# Designing a nanobody against a Flavihumibacter outer membrane protein

The target is an outer membrane protein beta-barrel domain-containing protein from Flavihumibacter: MKQIITCLGFFAIVSVANAQVPKGSLLVGGTMGMNSNNVSSGSGSGNTSSNFSIAPRISYAVANNLLLSGKAGFDFNQTKYENGQNLKNNGVNLGLFAKKLIPIKGAFGWYPELGVSVFTGKQQYLNVVGQRVEMHNKGFSTGITPGLYYQAGSRFLVNVEFGGLQFSSSRSENESNDLINKTRGIGFSLFQTFQLGFDFIIK

The starting nanobody, numbered sequentially along its chain, is: QVQLVESGGGLVQSGDSLRLSCTASGRISNYLAMGWYRQAPGKRRELVADINSDGSTNYADSVKGRFTISRDNTKDTVYLQMNSLKPEDTAVYYCNALGFGNFLNYWGKGTQVTVSS

The predicted pose of the binder on its target:
């Protein structure tokens, strides 16, 4: 009787709370995005910049609606000039994240996500004589990102992230590993970047 | 992501002023930092000035008091005002941005500044 009442109480609480990811859940998912921009202001450069990103993730619920995630991100950027040259800027990142799902209404809710990540990348540029050269960069980032989620089925969540508060530190080196620059910054942004993501509960 | 396009370089005389512009294909408020670097022949690329998303600035000692970095978020443009130019300021000037979200550095292709004596 006590165990049956406890189980019924648990189901009732879950039903009233709506969107839920129970402790012990294992999720696989990721984000992806792409865009293309032209830079052809009145000063006359007719260049096109394209970006594609994909970021698989694995998440585990250490408590109800509290997820720890590992993410690997892959960013692919290129700029095409009118003369046919391409300059590429590609990167990889790995990060650890924690998010707390906070229901709002029905299957809909929001979450803060706290994370740390490391990254490395290579980018191409033109030197003073017009030759294509590469530099590589590496660094780390930490920050907090708000998101919205929707549980579209018992085992499927979609989410969107937008903006946040972020600190990042990066160093760039030439092909001989000589330090070219060190850049760091802290910033806040909202509604200027969007990432669409999905998760599937496999356990 | 982002393409950075520099403009405003050219040939000037010692003591002249020149203003460089760097226009981004996306919103510059999306970057944690933006800055100007320069590279003279046979030398390393060095920081000239940077500006963080909070508006704070840093300058190389060799340009303090002569150069001013600023930005206009409505035009997605970062400027470098270079006053009292010297022959040693001759270099290719590169725009740089540190990305928000993906943490990549982005570089423009540079603009030549030549200061004759």
């Amino acid at each position: 009787m006590k165990q049956i009442i406890t189980c019924l109480g648990f189901f009732a609480i879950v039903s009233v709370a709506n969107a839920q990811v129970p402790k012990g859940s294992l999720l696989v998912g990721g984000t992806m995005g792409m865009n293309s921009n032209n830079v052809s202001s009145g000063s006359g450069s007719g260049n096109t910049s394209s970006n594609f990103s994909i970021a698989p993730r694995i998440s585990y619920a250490v408590a109800n609606n509290l997820l720890l995630s590992g993410k690997a991100g892959f960013d692919f950027n290129q700029t095409k000039y009118e003369n046919g040259q391409n300059l590429k800027n590609n990167g990889v990142n790995l990060g650890l994240f924690a998010k707390k799902l906070i229901p709002i209404k029905g299957a809909f809710g929001w979450y803060p996500e706290l994370g740390v990540s490391v990254f490395t990348g290579k980018q191409q540029y033109l030197n003073v004589v017009g030759q294509r050269v590469e530099m590589h960069n590496k660094g780390f980032s930490t920050g907090i990102t708000p998101g919205l989620y929707y549980q579209a089925g018992s085992r499927f969540l979609v989410n969107v992230e937008f903006g946040g508060l972020q600190f990042s530190s990066s160093r760039s080196e030439n092909e001989s590993n000589d330090l070219i620059n060190k850049t760091r910054g802290i910033g806040f942004s909202l509604f200027q970047t969007f990432q669409l993501g999905f998760d599937f509960i496999i356990k | 992501q982002v393409q950075l396009v520099e403009s405003g370089g050219g040939l000037v005389q010692s003591g002249d002023s020149l203003r460089l512009s760097c226009t981004a294909s996306g919103r510059i408020s999306n970057y944690l930092a933006m800055g100007w670097y320069r590279q003279a022949p046979g030398k390393r690329r060095e920081l000239v000035a940077d500006i963080n998303s909070d508006g704070s600035t840093n300058y190389a000692d060799s340009v303090k008091g002569r150069f001013t970095i600023s930005r206009d978020n409505t035009k997605d443009t970062v400027y470098l005002q270079m006053n009292s130019l010297k022959p040693e300021d001759t270099a290719v000037y590169y725009c740089n941005a540190l990305g928000f979200g993906n943490f990549l550095n982005y570089w423009g292709k540079g603009t030549q500044v030549t200061v004759s004596s």

All structures and binding outcomes here are computer predictions, not measurements.

1. The binder's S53, in CDR2, hydrogen bonds to the backbone of target I186, and its N105, in CDR3, bonds to target N89 and S170. Do S to L at position 53 and N to D at position 105 improve on the starting design? No, predicted binding is on par, so the start remains the incumbent. L53 rests against target G187, while D105 contacts Q123 and N137 and bonds to S172. The new contacts may simply offset those lost.

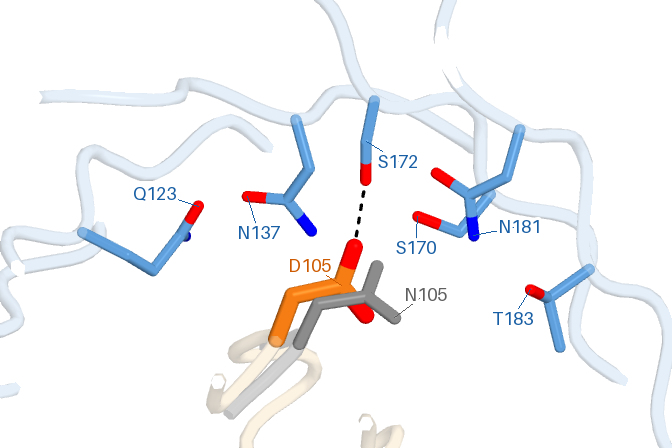
N to D at position 105 near target Q123, N137 and S172, with the old side chain gray, the new one orange and target residues blue. Here and below, any dashes link polar atoms that lie close in one sampled model; the text goes by what most predictions agree on, which may be fewer bonds.

2. The binder's L32, in CDR1, lies against target Q166, S168, G185 and I186, and its Y106, in CDR3, touches target N89. How do L to G at position 32 and Y to F at position 106 affect the modelled complex? They destabilise it, and no reliable binding arrangement emerges. Glycine removes a whole packing side chain, a plausible cause, though the lost tyrosine hydroxyl could also matter.

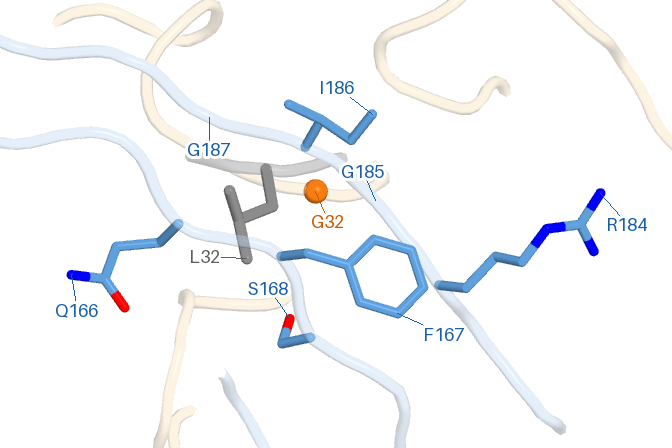
L to G at position 32, with target Q166, S168, G185 and I186.

3. Binder S29 bonds to target Q192, L98 contacts S168, T183 and R184, F100 spans a patch including Q166 and G187, and N105 bonds to N89 and S170. Is it enhancing, neutral or detrimental to combine S to Y at position 29, L to T at 98, F to N at 100 and N to K at 105? Detrimental to predicted affinity, with placement left uncertain. Losing the broad phenylalanine contact may hurt, but no mutation is isolated.

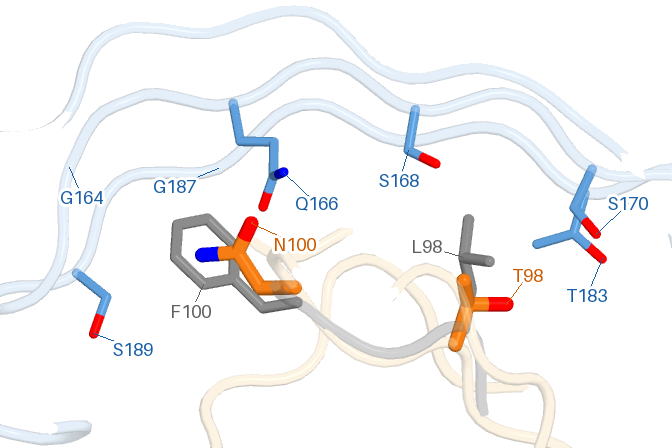
F to N at position 100 and L to T at 98, laid onto the earlier pose near target Q166, T183 and G187.

4. Binder N105 bonds to target S170 and, through backbone, N89. Is binding better with N to H at position 105 alone? Yes, it is predicted to be better, and this design becomes the incumbent. The binder shifts, and H105 contacts target M135 and N181, bonds to S172 and makes a backbone bond to Q123. Since aspartate also reaches S172, histidine's advantage may come from its ring's packing.

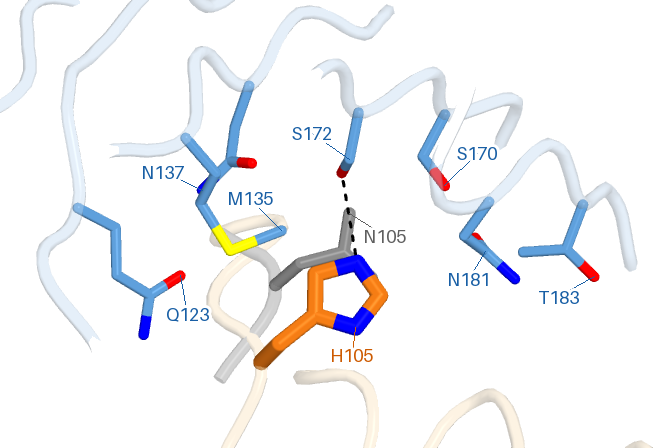
N to H at position 105, with target Q123, M135, S172 and N181.

5. Binder D50, in CDR2, grazes target N181 and T183, while F103, in CDR3, contacts F119, G139, F140, S168 and S170. Do D to Y at position 50 and F to V at position 103 improve on the incumbent? No, they are a predicted step backward. Y50 settles against target N181 and T183, but V103 keeps only F119 and a backbone bond to N137, and binder H105 loses N181. Either mutation could be responsible.

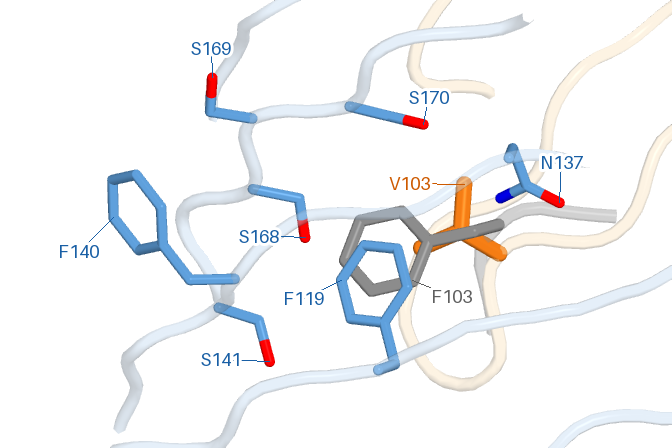
F to V at position 103, with target F119, N137 and F140.

6. Binder L98, in CDR3, now touches only target T183. What does L to Q at position 98 do to the bound state? It is predicted to stabilise it, giving a new incumbent. Q98 keeps that contact and hydrogen bonds to target S170 and T183. An amide probably suits these hydroxyls better than leucine, whose side chain cannot bond to them.

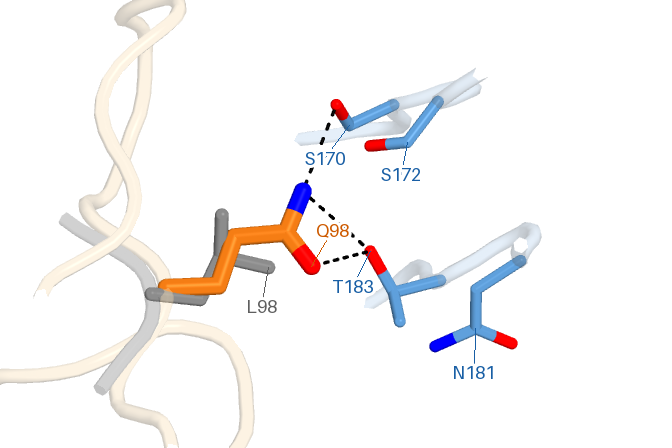
L to Q at position 98, with target S170 and T183.

7. Binder S53 and G101 make backbone-mediated bonds to target I186 and S168, F103 now covers a patch including N89, G91 and N137, and L104 touches N89. How would you classify S to Q at position 53, G to Q at 101, F to G at 103 and L to F at 104 together? They enhance predicted affinity, and all four are carried forward. The binder repositions, with Q53 bonding to the backbone of target F188 and F104 lying against N89, N90 and Q123. Q101 and G103 make little contact. Glycine may make room for the neighbouring ring, though credit belongs to the group.

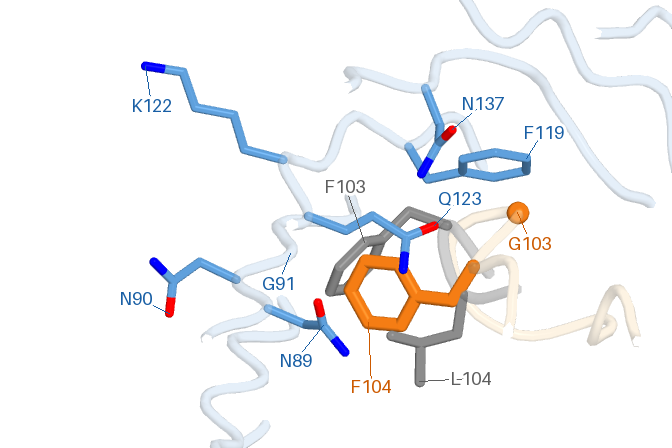
F to G at position 103 and L to F at 104, with target N89, N90 and Q123.

8. In CDR1, binder N30 only brushes target S189 and L190, and L32 contacts T183 and G185. Is binding better with N to Y at position 30 and L to I at position 32? Yes, the prediction improves, and both join the incumbent. Y30 lies against target S189 and Q192, I32 adds S168 and R184, and binder Q98 gains a bond to N181. Together they appear to cover the strands more fully.

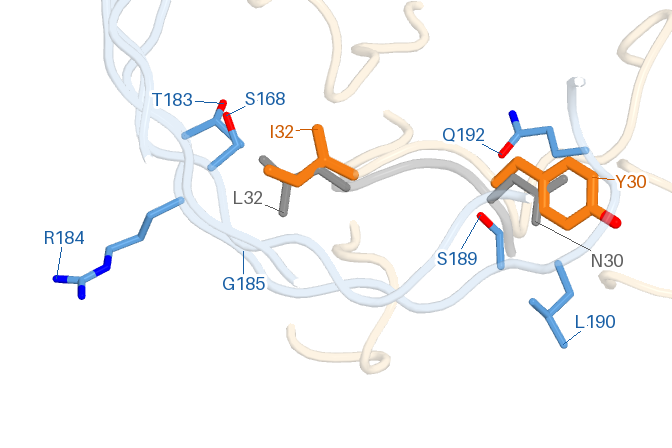
L to I at position 32 and N to Y at 30, with target S168, R184, S189 and Q192.

9. Binder I32 contacts target S168 and T183 through G185, and Q98 bonds to S170, N181 and T183. Do I to L at position 32 and Q to L at position 98 beat the incumbent? No, they are a large predicted step backward. The binder shifts, L32 moves toward target I186 and G187, and L98 merely touches T183. The missing hydrogen bonds are a likely cause.

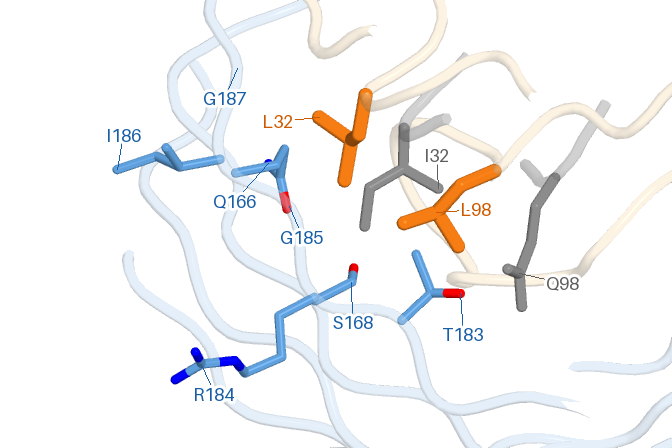
I to L at position 32 and Q to L at 98, with target S168, T183 and G185.

10. Binder Q98 bonds to target S170, N181 and T183. How does Q to L at position 98 alone affect the bound state? The modelled complex is greatly destabilised. L98 retains only packing on T183, and binder Q101 and N102 lose their bonds to target D75. This mutation suffices for a large loss, suggesting that glutamine helps anchor CDR3.

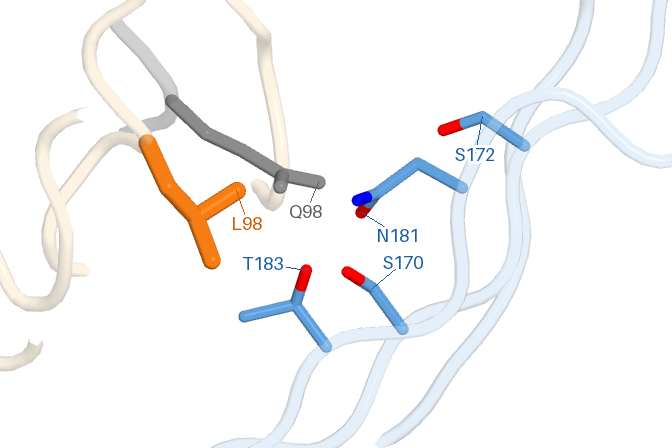
Q to L at position 98, with target S170, N181 and T183.

11. Binder I32 contacts target S168, T183, R184 and G185, while N96, in CDR3, has no lasting target contact. Are I to L at position 32 and N to Q at position 96 enhancing, neutral or detrimental? Detrimental, by prediction. L32 loses target S168 and R184, and Q96 also lacks a stable contact. Isoleucine's branching may fit better, although an indirect effect from position 96 remains possible.

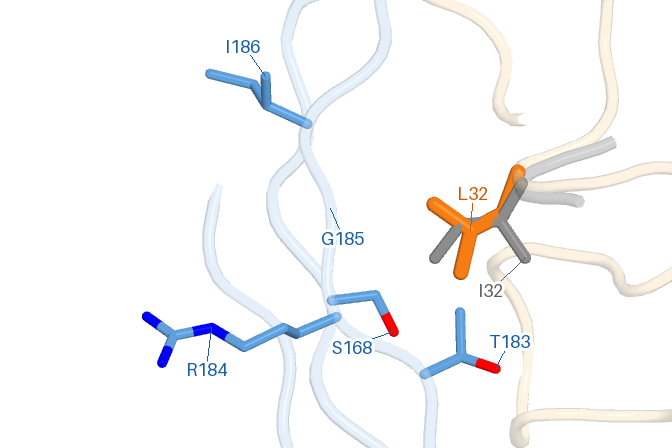
I to L at position 32, with target S168, T183, R184 and G185.

12. Binder N102, in CDR3, bonds to target D75 and rests against G91 and F119. Is binding better with N to E at position 102? No, it is expected to be worse. E102 keeps the packing and bonds to target N93, but puts a negative charge beside D75. Repulsion probably outweighs the new bond, and binder Q98 and H105 also lose their bonds to target N181.

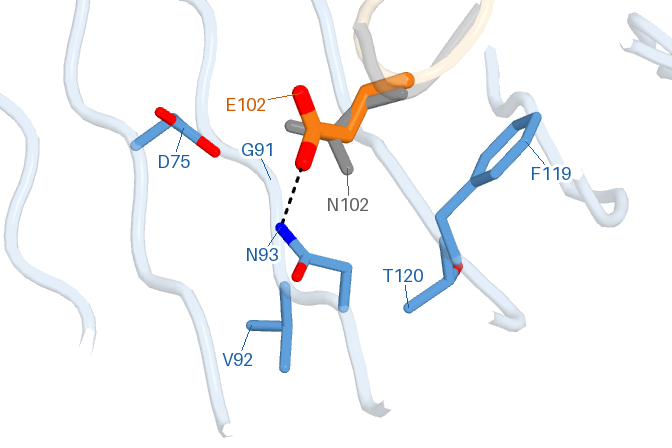
N to E at position 102, with target D75, G91, N93 and F119.

13. Binder N52, in CDR2, bonds to the backbone of target R184. Is N to H at position 52 an improvement? No, it is predicted to be on par, and the incumbent stays. H52 only skims target T183 and R184, so the original bond seems dispensable.

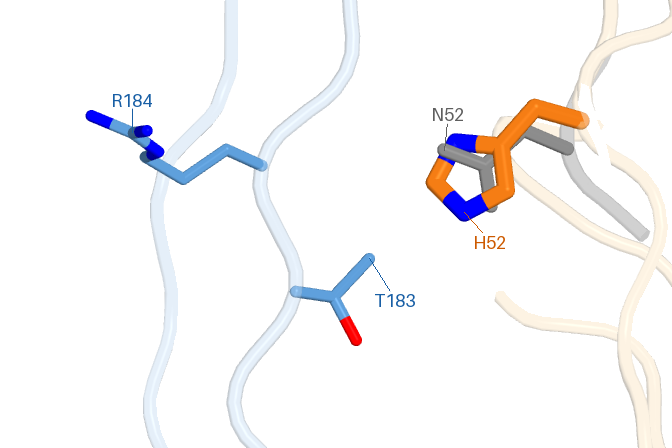
N to H at position 52, with target T183 and R184.

14. Binder Y30 contacts target S189 and Q192, N52 bonds to R184, Q98 bonds to S170, N181 and T183, and F100 covers Q166, S168, I186 and G187. What happens to the bound state with Y to K at position 30, N to Y at 52, Q to V at 98 and F to E at 100? It is predicted to be strongly destabilised, with no dependable placement. Valine, like leucine, cannot make glutamine's bonds, but replacing two aromatic residues with charged ones may also contribute.

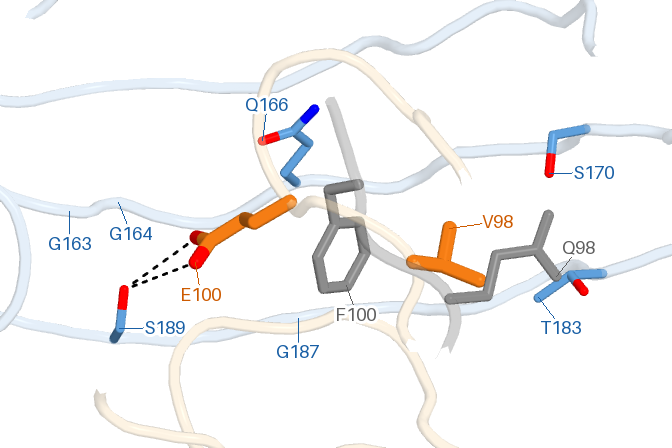
F to E at position 100 and Q to V at 98, with target Q166, S170, T183 and G187.

15. Binder Q98 bonds to target S170, N181 and T183. How would you classify Q to E at position 98? It is detrimental to predicted affinity, though less so than leucine. E98 keeps S170 and T183, but both it and binder H105 lack the bond to N181. Glutamate preserves the shape while adding charge and losing a hydrogen bond donor, which may explain the partial loss.

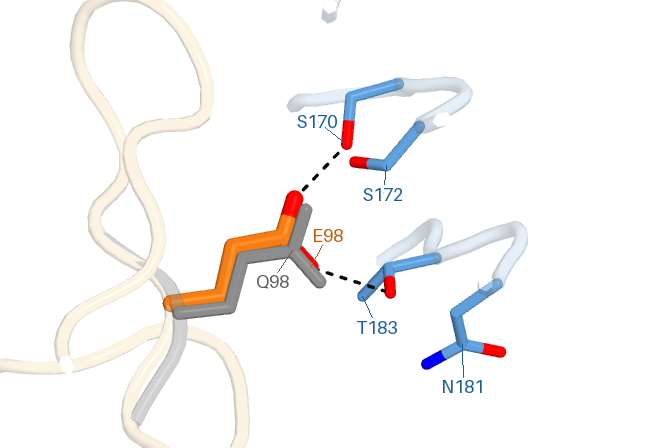
Q to E at position 98, with target S170, N181 and T183.

16. Binder Y30 contacts target S189 and Q192, G103 makes a backbone bond to N137, F104 covers N89 through G91 and Q123, and H105 bonds to Q123, S172 and N181. Is binding better with Y to Q at position 30, G to F at 103, F to K at 104 and H to L at 105? No, it is predicted to be much worse, and the binder cannot be placed reliably. Three contacting rings disappear and bulk returns at position 103, so the cause cannot be singled out.

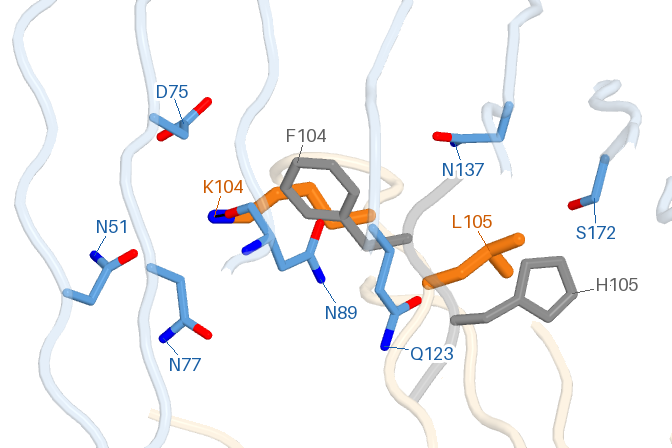
F to K at position 104 and H to L at 105, with target N89, Q123 and S172.

17. Binder Y30 contacts target S189 and Q192, N52 bonds to R184, F104 covers N89 through G91 and Q123, and Y106 grazes N77 and N89. Do Y to V at position 30, N to T at 52, F to I at 104 and Y to W at 106 improve on the incumbent? No, predicted binding falls. W106 lies against target N77 and N89, but V30 contacts only T193, T52 has no stable partner, and I104 loses N90 and G91. Reduced coverage may outweigh the tryptophan's gain.

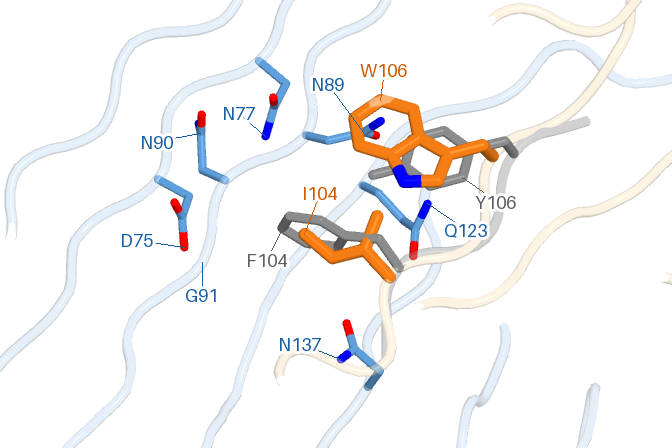
F to I at position 104 and Y to W at 106, with target N77, N89, N90 and G91.

18. Binder F104 lies against target N89, N90, G91 and Q123. How does F to W at position 104 affect the bound state? Its predicted stability is essentially unaltered, so phenylalanine stays. W104 gives up target G91 and reaches D75 and N77. The site seems to accept either ring, with no benefit from extra size.

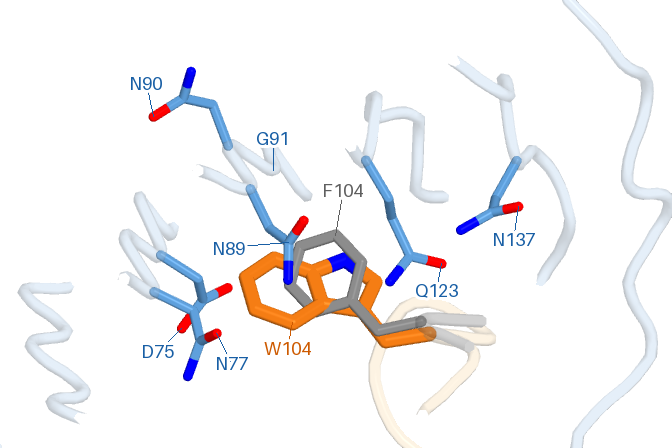
F to W at position 104, with target D75, N77, N89 and Q123.

Design 8 is the best overall, with a confidently modelled interface and far better predicted binding than the start. It carries Y30, I32, Q53, Q98, Q101, G103, F104 and H105: QVQLVESGGGLVQSGDSLRLSCTASGRISYYIAMGWYRQAPGKRRELVADINQDGSTNYADSVKGRFTISRDNTKDTVYLQMNSLKPEDTAVYYCNAQGFQNGFHYWGKGTQVTVSS

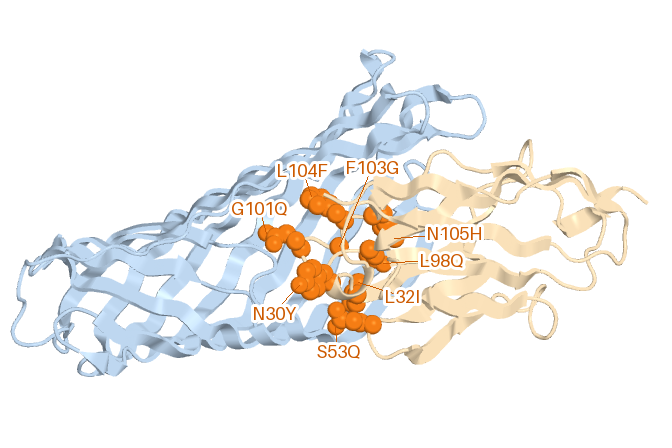
The final complex, with the target pale blue, the binder pale orange and side chains that differ from the start as orange spheres.

The predictions favor a binder whose CDR3 meets this target's polar strands with uncharged hydrogen bonding groups. The clearest preferences are glutamine at binder position 98, facing target S170, N181 and T183, and histidine at 105, against target M135 and S172. Beside target D75, binder position 102 does better with asparagine than glutamate.

Packing surrounds these bonds. The predictions favor binder Y30 on target S189 and Q192, I32 along T183 through G185, F100 over Q166 and G187, and phenylalanine or tryptophan at 104, next to G103, over target N89 and Q123. These preferences rest mostly on combined mutations and are less certain, while binder position 52 tolerates histidine. The changes to avoid are an aliphatic residue at 98, negative charge at 98 or 102, and the loss of several contacting rings at once.